The target is dihydrofolate reductase from Actinomycetes.

Target sequence: MTTTYLMTSTLNGFVAGPDNELDWLYDLPAADRDFSQFLSGVGALAMGASTYEAVLRDSELLTHPERWHQAHGDRAVWVFTHRELPAVPGANLRFATDVAAEHPAMLAAAGERDVFVAGGGALAAAFQAAGVLDRVVIGITPVLLAAGKPLFPGSARLRLTGVERQGQVAFLSYDVL

Starting minibinder sequence: MREELKKKFESQVRYAKKKGRKPPSEPKEALGNYLALAPSALMIKAALEAYADEIRELYEEVKKELS

Here is the predicted structure of the unmutated complex.
């Protein structure tokens, strides 16, 4: 089992334009990507506060909590936040502030499967700063943006472990040193 | 959910039209690049399985309106 950050970005390291626009993705041919195989190997998932808020709002989870179960089943999910946020009824959720303190419980919940850091980049950087980020997998798209939201607003040394081309996307796999 | 999916479908259809191409035939293909990027994509992926007919109807409406 590993704790993995997986994300798609521009060649020059952005996951979105400056106002969170994603128009650059629509310049690429639409693709049916096999994210399902990665997700089937995920036993625990972590997300940041703004990501959780977006999911609550966009899927109306407080009035339609069955949608959470449809997506996550009984998968354990951690939301890292210093704010008081509403819980989705019946969801296997934890709210926490300290990545290092919670990581052993995430590993236990994941069992033989992986911990997925779903983002954003700031949360991934917090996992690295706590010394608990094991892998980074980045799909590099054939796009350069002048500005945007950084893939990883932190510093780490990496060791290349894999390279795979899928169409116009280069997937790069790394161990975090 | 319905409004977010509609916006994403509209963006893809407008993009295809701007490039002189037909939009993807299937809703899943129209959302493919987006599904790789965000935790909300897990919710959308599950919705594509649970509400397939409704989502297909929405996508066909968007394609028709923007044709």
């Amino acid at each position: 089992m590993t704790t993995t950050y997986l994300m798609t970005s521009t060649l020059n390291g952005f996951v979105a334009g400056p106002d969170n626009e994603l128009d650059w993705l629509y310049d690429l041919p639409a693709a049916d990507r096999d994210f399902s195989q990665f997700l089937s190997g995920v036993g625990a998932l972590a997300m940041g506060a703004s990501t959780y808020e977006a999911v609550l709002r966009d899927s109306e989870l407080l009035t339609h909590p069955e949608r959470w179960h449809q997506a996550h089943g009984d998968r354990a999910v951690w939301v890292f936040t210093h704010r008081e946020l509403p819980a989705v009824p019946g969801a296997n959720l934890r709210f926490a502030t300290d990545v290092a303190a919670e990581h052993p419980a995430m590993l236990a919940a994941a069992g033989e499967r992986d911990v997925f850091v779903a983002g954003g980049g700031a949360l991934a950087a917090a996992f690295q700063a706590a010394g608990v980020l094991d892998r980074v997998v980045i799909g590099i798209t054939p796009v350069l943006l002048a500005a945007g939201k950084p893939l990883f607003p932190g510093s780490a040394r990496l060791r290349l472990t894999g390279v795979e081309r899928q169409g116009q996307v280069a997937f790069l796999s790394y161990d975090v040193l | 959910m319905r409004e977010e999916l509609k916006k994403k479908f509209e963006s893809q259809v407008r993009y295809a039209k701007k490039k002189g191409r037909k939009p993807p035939s299937e809703p899943k293909e129209a959302l493919g690049n987006y599904l790789a990027l965000a935790p909300s994509a897990l919710m959308i992926k599950a919705a594509l399985e649970a509400y397939a007919d409704e989502i297909r109807e929405l996508y066909e409406e968007v394609k028709k309106e923007l044709s």

All structures and binding changes here are computed, not measured, and reflect a model's assessment of each variant's interface.

## Trial 1

How does the binder respond to L37A+M43K+K45I?

Predicted affinity falls relative to the starting design, our first reference, and the variant cannot be placed reliably. In the reference, loop residue L37 touches target T8, while in helix 3, K45 hydrogen-bonds to target S36 and M43 nestles among target V55, S59, L61, R67, W68 and A71. Burying lysine in that largely nonpolar pocket is a plausible cost.

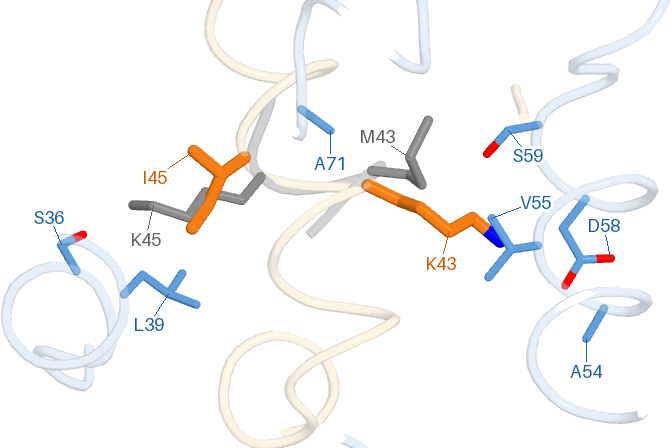
M43K and K45I overlaid on the reference pose near target S36, V55 and A71, with old side chains gray, new ones orange and target residues blue. In every panel, a dashed line is a polar contact in that particular model; the description keeps to bonds found in a majority of the models.

## Trial 2

What does Y15D+P24G+L37V do?

It is expected to reduce affinity and leaves the pose uncertain. Binder Y15, in helix 1, lies against target Y26 and D27, so aspartate would remove a ring and bring like charges together. Valine shortens the side chain touching target T8. Binder P24 has no lasting contact, but glycine could loosen its loop.

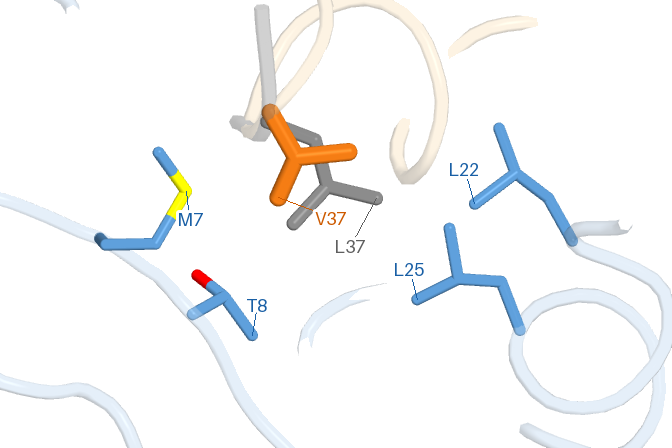
L37V overlaid on the reference pose near target M7, T8, L22 and L25.

## Trial 3

How does N33E+M43L+A50K compare?

By the model, it is less likely to bind, and no dependable pose emerges. Binder N33, in helix 2, touches target L25 and hydrogen-bonds to the backbone of target P29; glutamate cannot donate such a bond. Branched leucine may fit the pocket at 43 less well than methionine, and lysine adds charge where A50 only grazes target Q70.

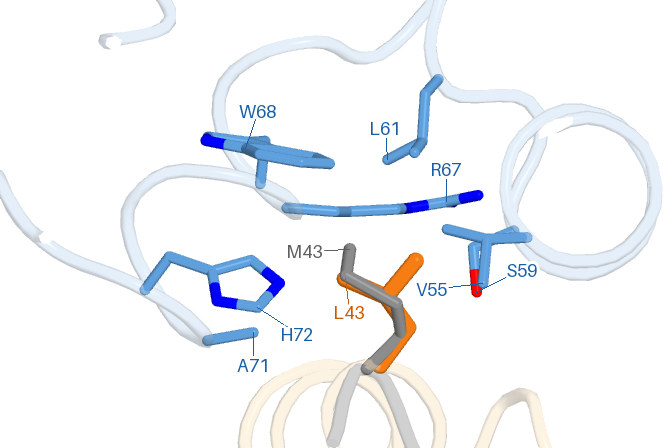
M43L among target V55, L61, W68 and A71.

## Trial 4

What follows from E29R+N33L+L37N?

The combination is predicted to be deleterious, with the binder's placement unresolved. Leucine at 33 cannot keep the side-chain hydrogen bond to the target backbone. The other edits reverse a charge that only brushes target A30 and put a polar group at the contact with target T8. Their individual effects cannot be separated.

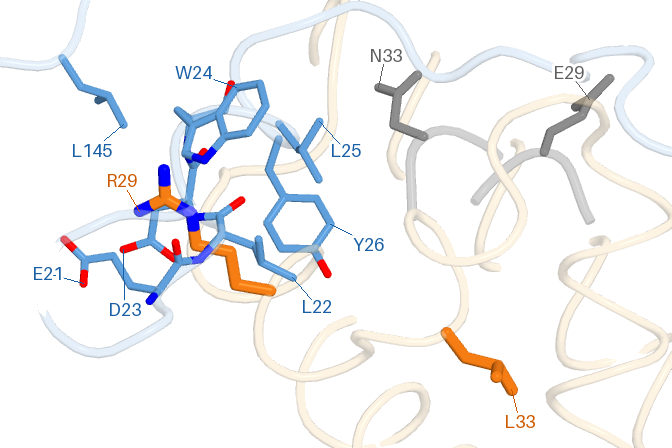
N33L and E29R overlaid on the reference pose near target L22, L25 and Y26.

## Trial 5

What happens with M43Y+A50N?

Predicted affinity rises, and this variant becomes the reference. Binder Y43 keeps methionine's contacts with target V55, L61 and A71 and adds a hydrogen bond to target H72, suggesting that the pocket suits a ring with a polar tip. Binder N50 rests against target Q70 more fully than alanine did. Elsewhere, binder Y34 gains a hydrogen bond to target Y26. Either edit could account for the gain.

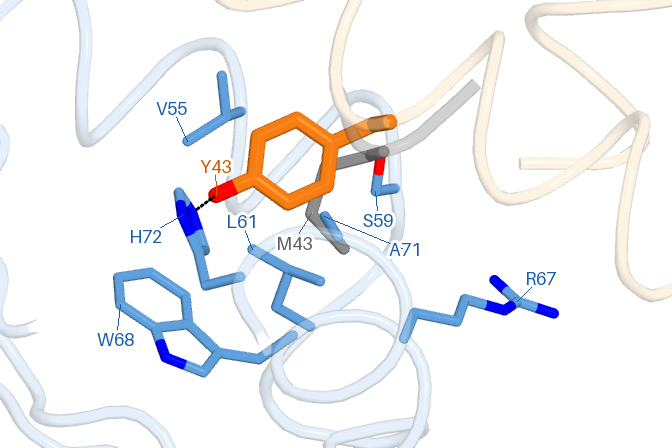
M43Y among target V55, L61, A71 and H72.

## Trial 6

What is the effect of S11E+L42N?

Predicted affinity drops sharply, and the model finds no convincing pose. In the reference, binder S11 lies against target Y26, and L42, in helix 3, meets target L39. Glutamate adds bulk and charge to the first contact, while asparagine makes the second polar, probably a poor match for a leucine partner.

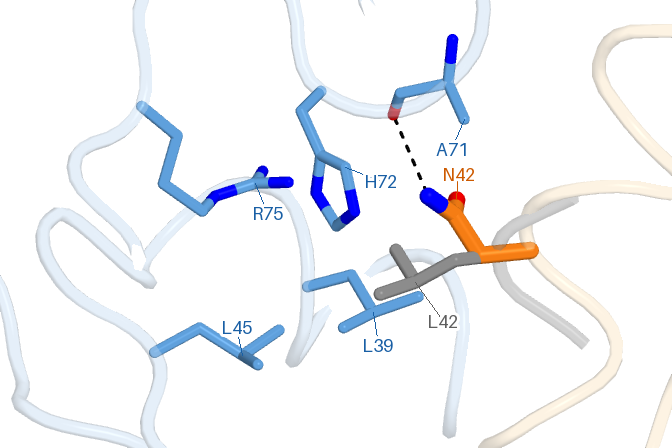
L42N near target L39, L45, A71 and H72.

## Trial 7

How does E26D+N50K fare?

It is expected to reduce affinity greatly, with no reliable pose. Binder E26 is a loop residue with no persistent target contact, whereas N50 leans on target Q70. Lysine at 50 also featured in trial 3 and may be repelled by nearby target R67, although neither trial tests it alone.

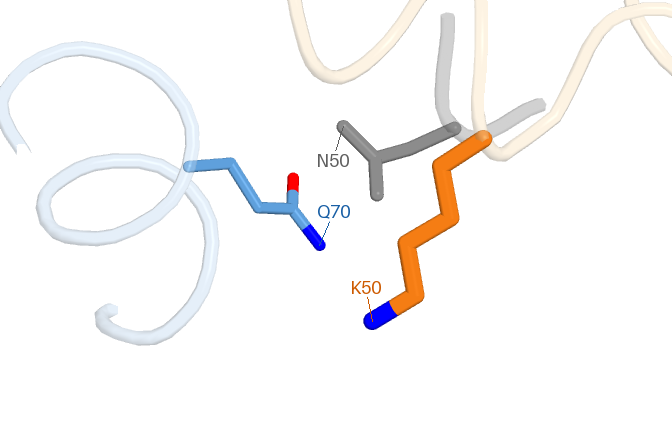
N50K overlaid on the reference pose beside target Q70.

## Trial 8

What does the model make of L37I+L42K?

The variant is far less likely to bind, by the model, and its position is uncertain. Binder L37 now touches target L22 and L25, and isoleucine changes the shape of that contact. Lysine at 42 brings a charge up to target L39. Together with trial 6, this suggests that 42 needs a hydrophobic side chain.

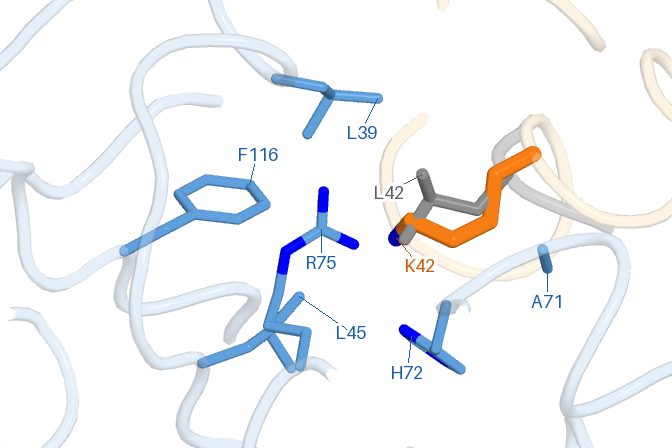
L42K near target L39, L45, H72 and F116.

## Trial 9

Where does N33S+A38G+Y51E lead?

These edits are expected to enhance affinity, and all enter the reference. At binder position 51, glutamate trades tyrosine's hydrogen bond with target Q70 for a salt bridge with target R67, a plausible source of the gain. Binder S33 still touches target L25 but hydrogen-bonds to the backbone of L28, replacing asparagine's bonds to target L25 and R33. Binder G38 gives up alanine's contact with target F116 and only skims F35.

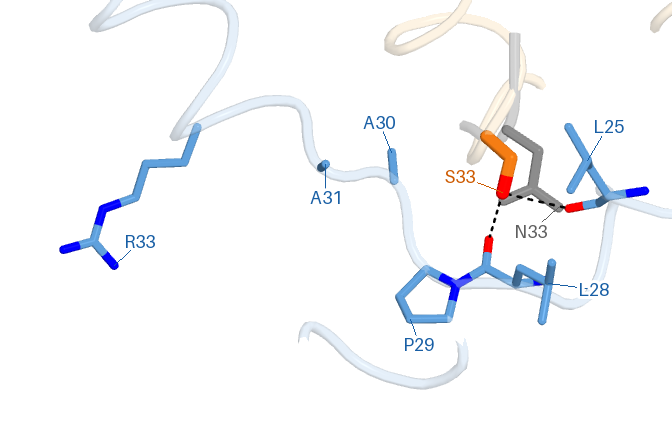
N33S near target L25, L28, P29 and R33.

## Trial 10

What comes of G32W+L42S+A46Y?

The set is predicted to be strongly deleterious, and no clear pose remains. Binder G32 sits just off target L28 and A30, and A46 fits against target Q70 and A71, so large rings may crowd both sites. Serine at 42 also removes the hydrophobic bulk that meets target L39, A71 and H72.

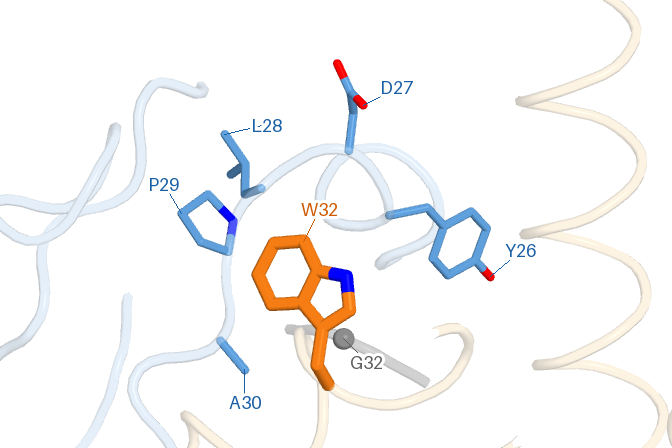
G32W overlaid on the reference pose near target L28, P29 and A30.

## Trial 11

How does E4D+L37N+K45Y change things?

Predicted affinity goes up, making this the reference. Binder Y45 exchanges lysine's salt bridge with target D32 for contact with target F35, a natural aromatic partner. Binder N37 swaps leucine's contacts with target T8, L22 and L25 for a hydrogen bond to the backbone of target V15. Binder D4, like glutamate, stays near the like-charged target D58. L37N also appeared in trial 4, a reminder that a combination's result is no verdict on each edit.

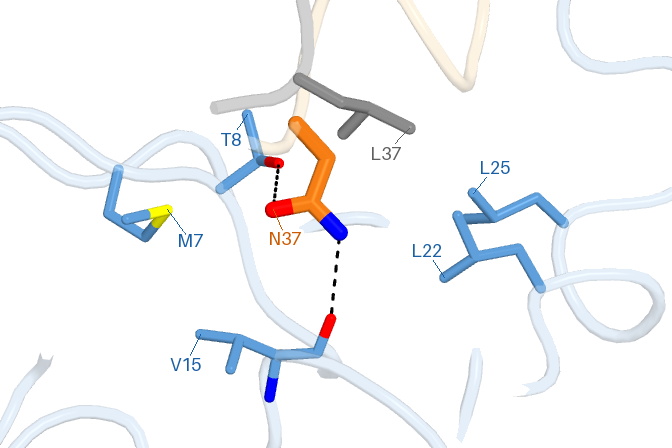
L37N near target T8, V15, L22 and L25.

## Trial 12

What does S33N+L42I bring?

The pair is predicted to be about neutral and is not kept. Binder N33 hydrogen-bonds to the backbone of target L25 and L28, where serine now only touches L25. Binder I42 keeps leucine's contact with target L39 and trades F35 for H72. Position 42 seems to tolerate another hydrophobic shape, and the extra hydrogen bonds bring no evident net gain.

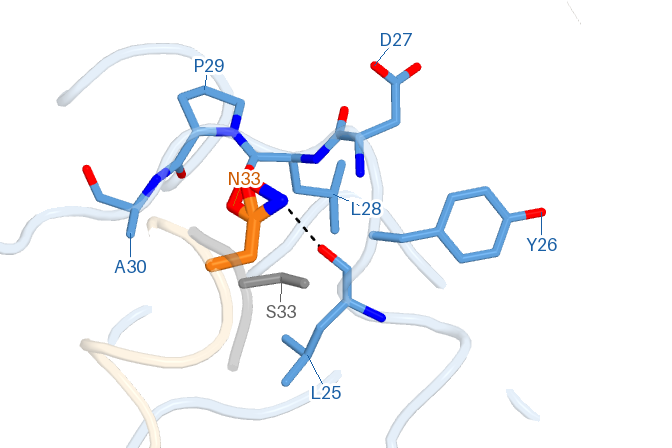
S33N near target L25, Y26 and L28.

## Trial 13

What is the result of R2E+Y45R+E51D?

Predicted affinity falls steeply. Binder D51 loses glutamate's salt bridge to target R67 and barely reaches Q70, probably because it is one carbon shorter. Arginine at 45 still touches target F35, though without an aromatic ring, and glutamate at 2 loses a faint contact with target E60. The broken salt bridge is a likely contributor.

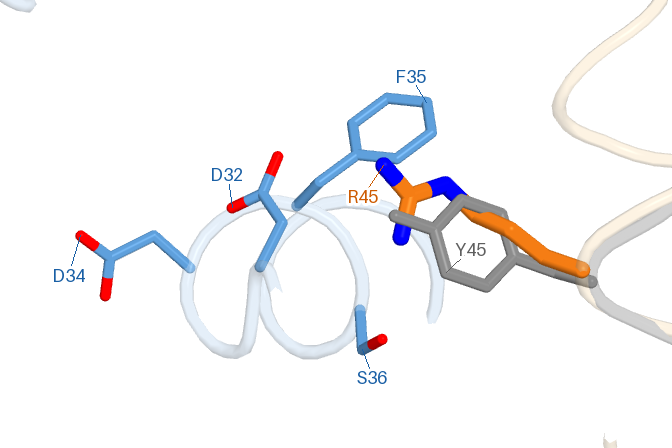
Y45R near target D32, F35 and S36.

## Trial 14

How does Q12R+G32A+A46G perform?

Predicted affinity is essentially unchanged, so the reference stays. Binder R12 and A32 make fuller contact with target Y26 and A30, respectively, while G46 loses most of alanine's contact with target Q70 and A71. Gains and losses may cancel, or these small differences may matter little.

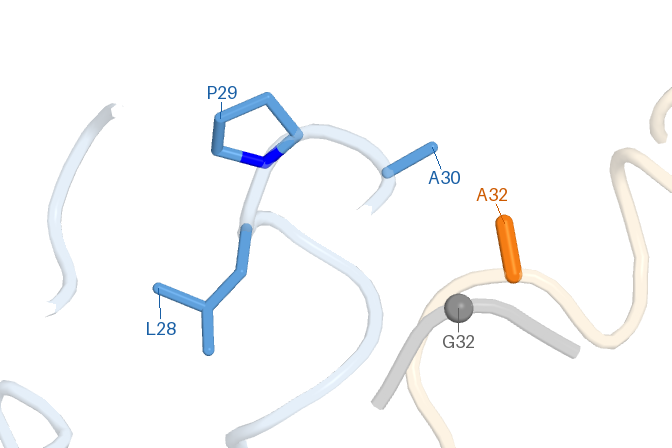
G32A beside target L28, P29 and A30.

## Trial 15

What happens under Y34K+Y45V+A46I?

A large reduction in affinity is expected, and the binder has no well-defined pose. The edits remove the rings that binder Y34 and Y45 lay against target L22 and F35. Isoleucine at 46 may also crowd target Q70 and A71, as tyrosine may have in trial 10.

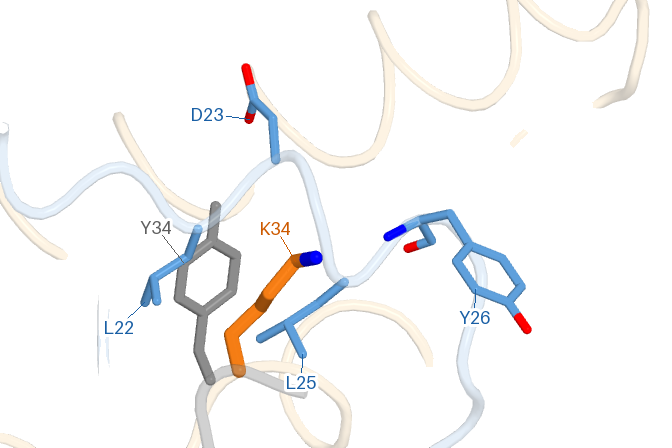
Y34K overlaid on the reference pose near target L22, L25 and Y26.

## Trial 16

What does M1Y+L35M+Y45F do to the interface?

By the model, binding becomes much less likely. Binder Y1 still touches target S59 and R67 but loses methionine's backbone hydrogen bonds to target D58 and E60. Binder M35, replacing a leucine that grazed target F35, gains a backbone hydrogen bond to target T8. Binder F45 keeps the contact with target F35. Elsewhere, binder R21 loses its salt bridge to target D27, so the cost may be spread across the interface.

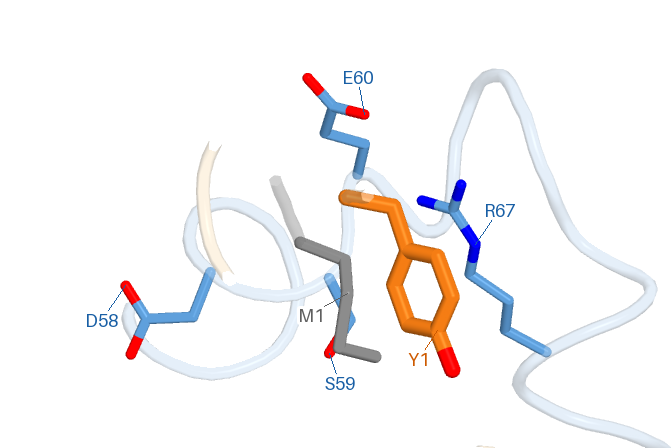
M1Y near target D58, S59, E60 and R67.

## Trial 17

How does D4E+N37F+Y43A turn out?

It is predicted to be highly deleterious, with no trustworthy pose. Alanine at 43 would vacate the pocket lined by target V55, L61, W68 and A71 and forfeit the hydrogen bond to H72. Phenylalanine at 37 cannot make asparagine's bond to target V15. Glutamate at 4, beside target D58, was present in earlier references and is a less likely cause.

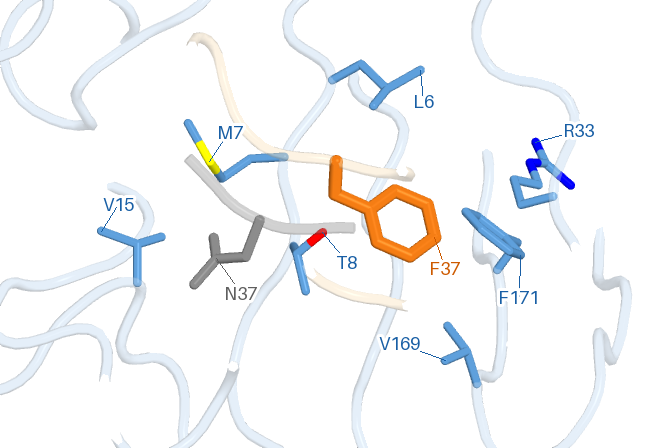
N37F near target M7, T8 and V15.

## Trial 18

What is the effect of Q12M+S33N+L42I?

It is expected to enhance affinity and becomes the reference. Binder N33 again hydrogen-bonds to the backbone of target L25 and L28, and I42 matches leucine's contacts with target F35 and L39. Those two edits were about neutral in trial 12, which points to Q12M, at least in their company. Yet binder M12, like glutamine, only brushes target Y26, so its contacts do not explain the gain.

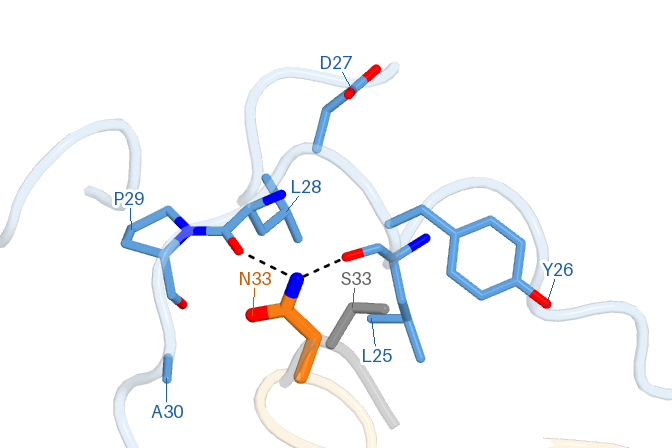
S33N near target L25, Y26 and L28.

## What the target wants

The design from trial 18 is the best overall, with a confidently modelled interface and predicted affinity far above that of the start.

Final sequence: MREDLKKKFESMVRYAKKKGRKPPSEPKEALGNYLANGPSAIYIYAALENEADEIRELYEEVKKELS

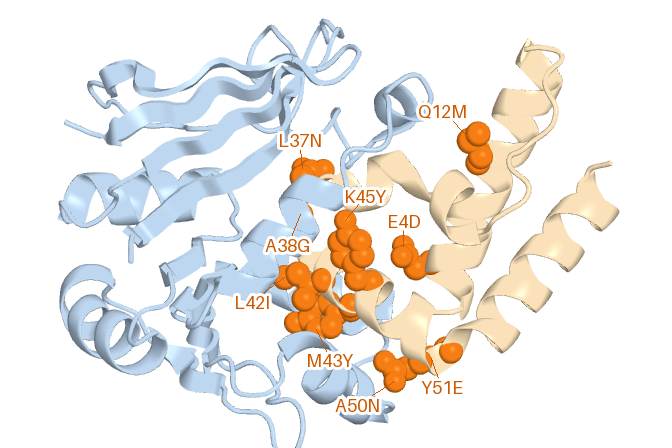
The final complex, with the target pale blue, the binder pale orange and side chains that differ from the start shown as orange spheres.

The predictions favor a binder anchored by helix 3. Tyrosine at 43 fills the target's V55, L61, W68 and A71 pocket and hydrogen-bonds to H72. Leucine or isoleucine at 42 and tyrosine at 45 cover target F35 and L39. A small residue at 46 and asparagine at 50 sit against target Q70, while glutamate at 51 reaches target R67.

Elsewhere, they favor asparagine or serine at 33 to bond with the target backbone, and asparagine at 37, which in the final model bonds to target T8. Tyrosines at 15 and 34 lie against target Y26, and methionine is favored at 1 and 12.

Since edits were tested in combination, the cautions are inferences. The predictions argue against polar or charged residues at 42, lysine at 50, bulk at 32 or 46, a shorter acid at 51, and giving up the tyrosines at 15, 34, 43 and 45.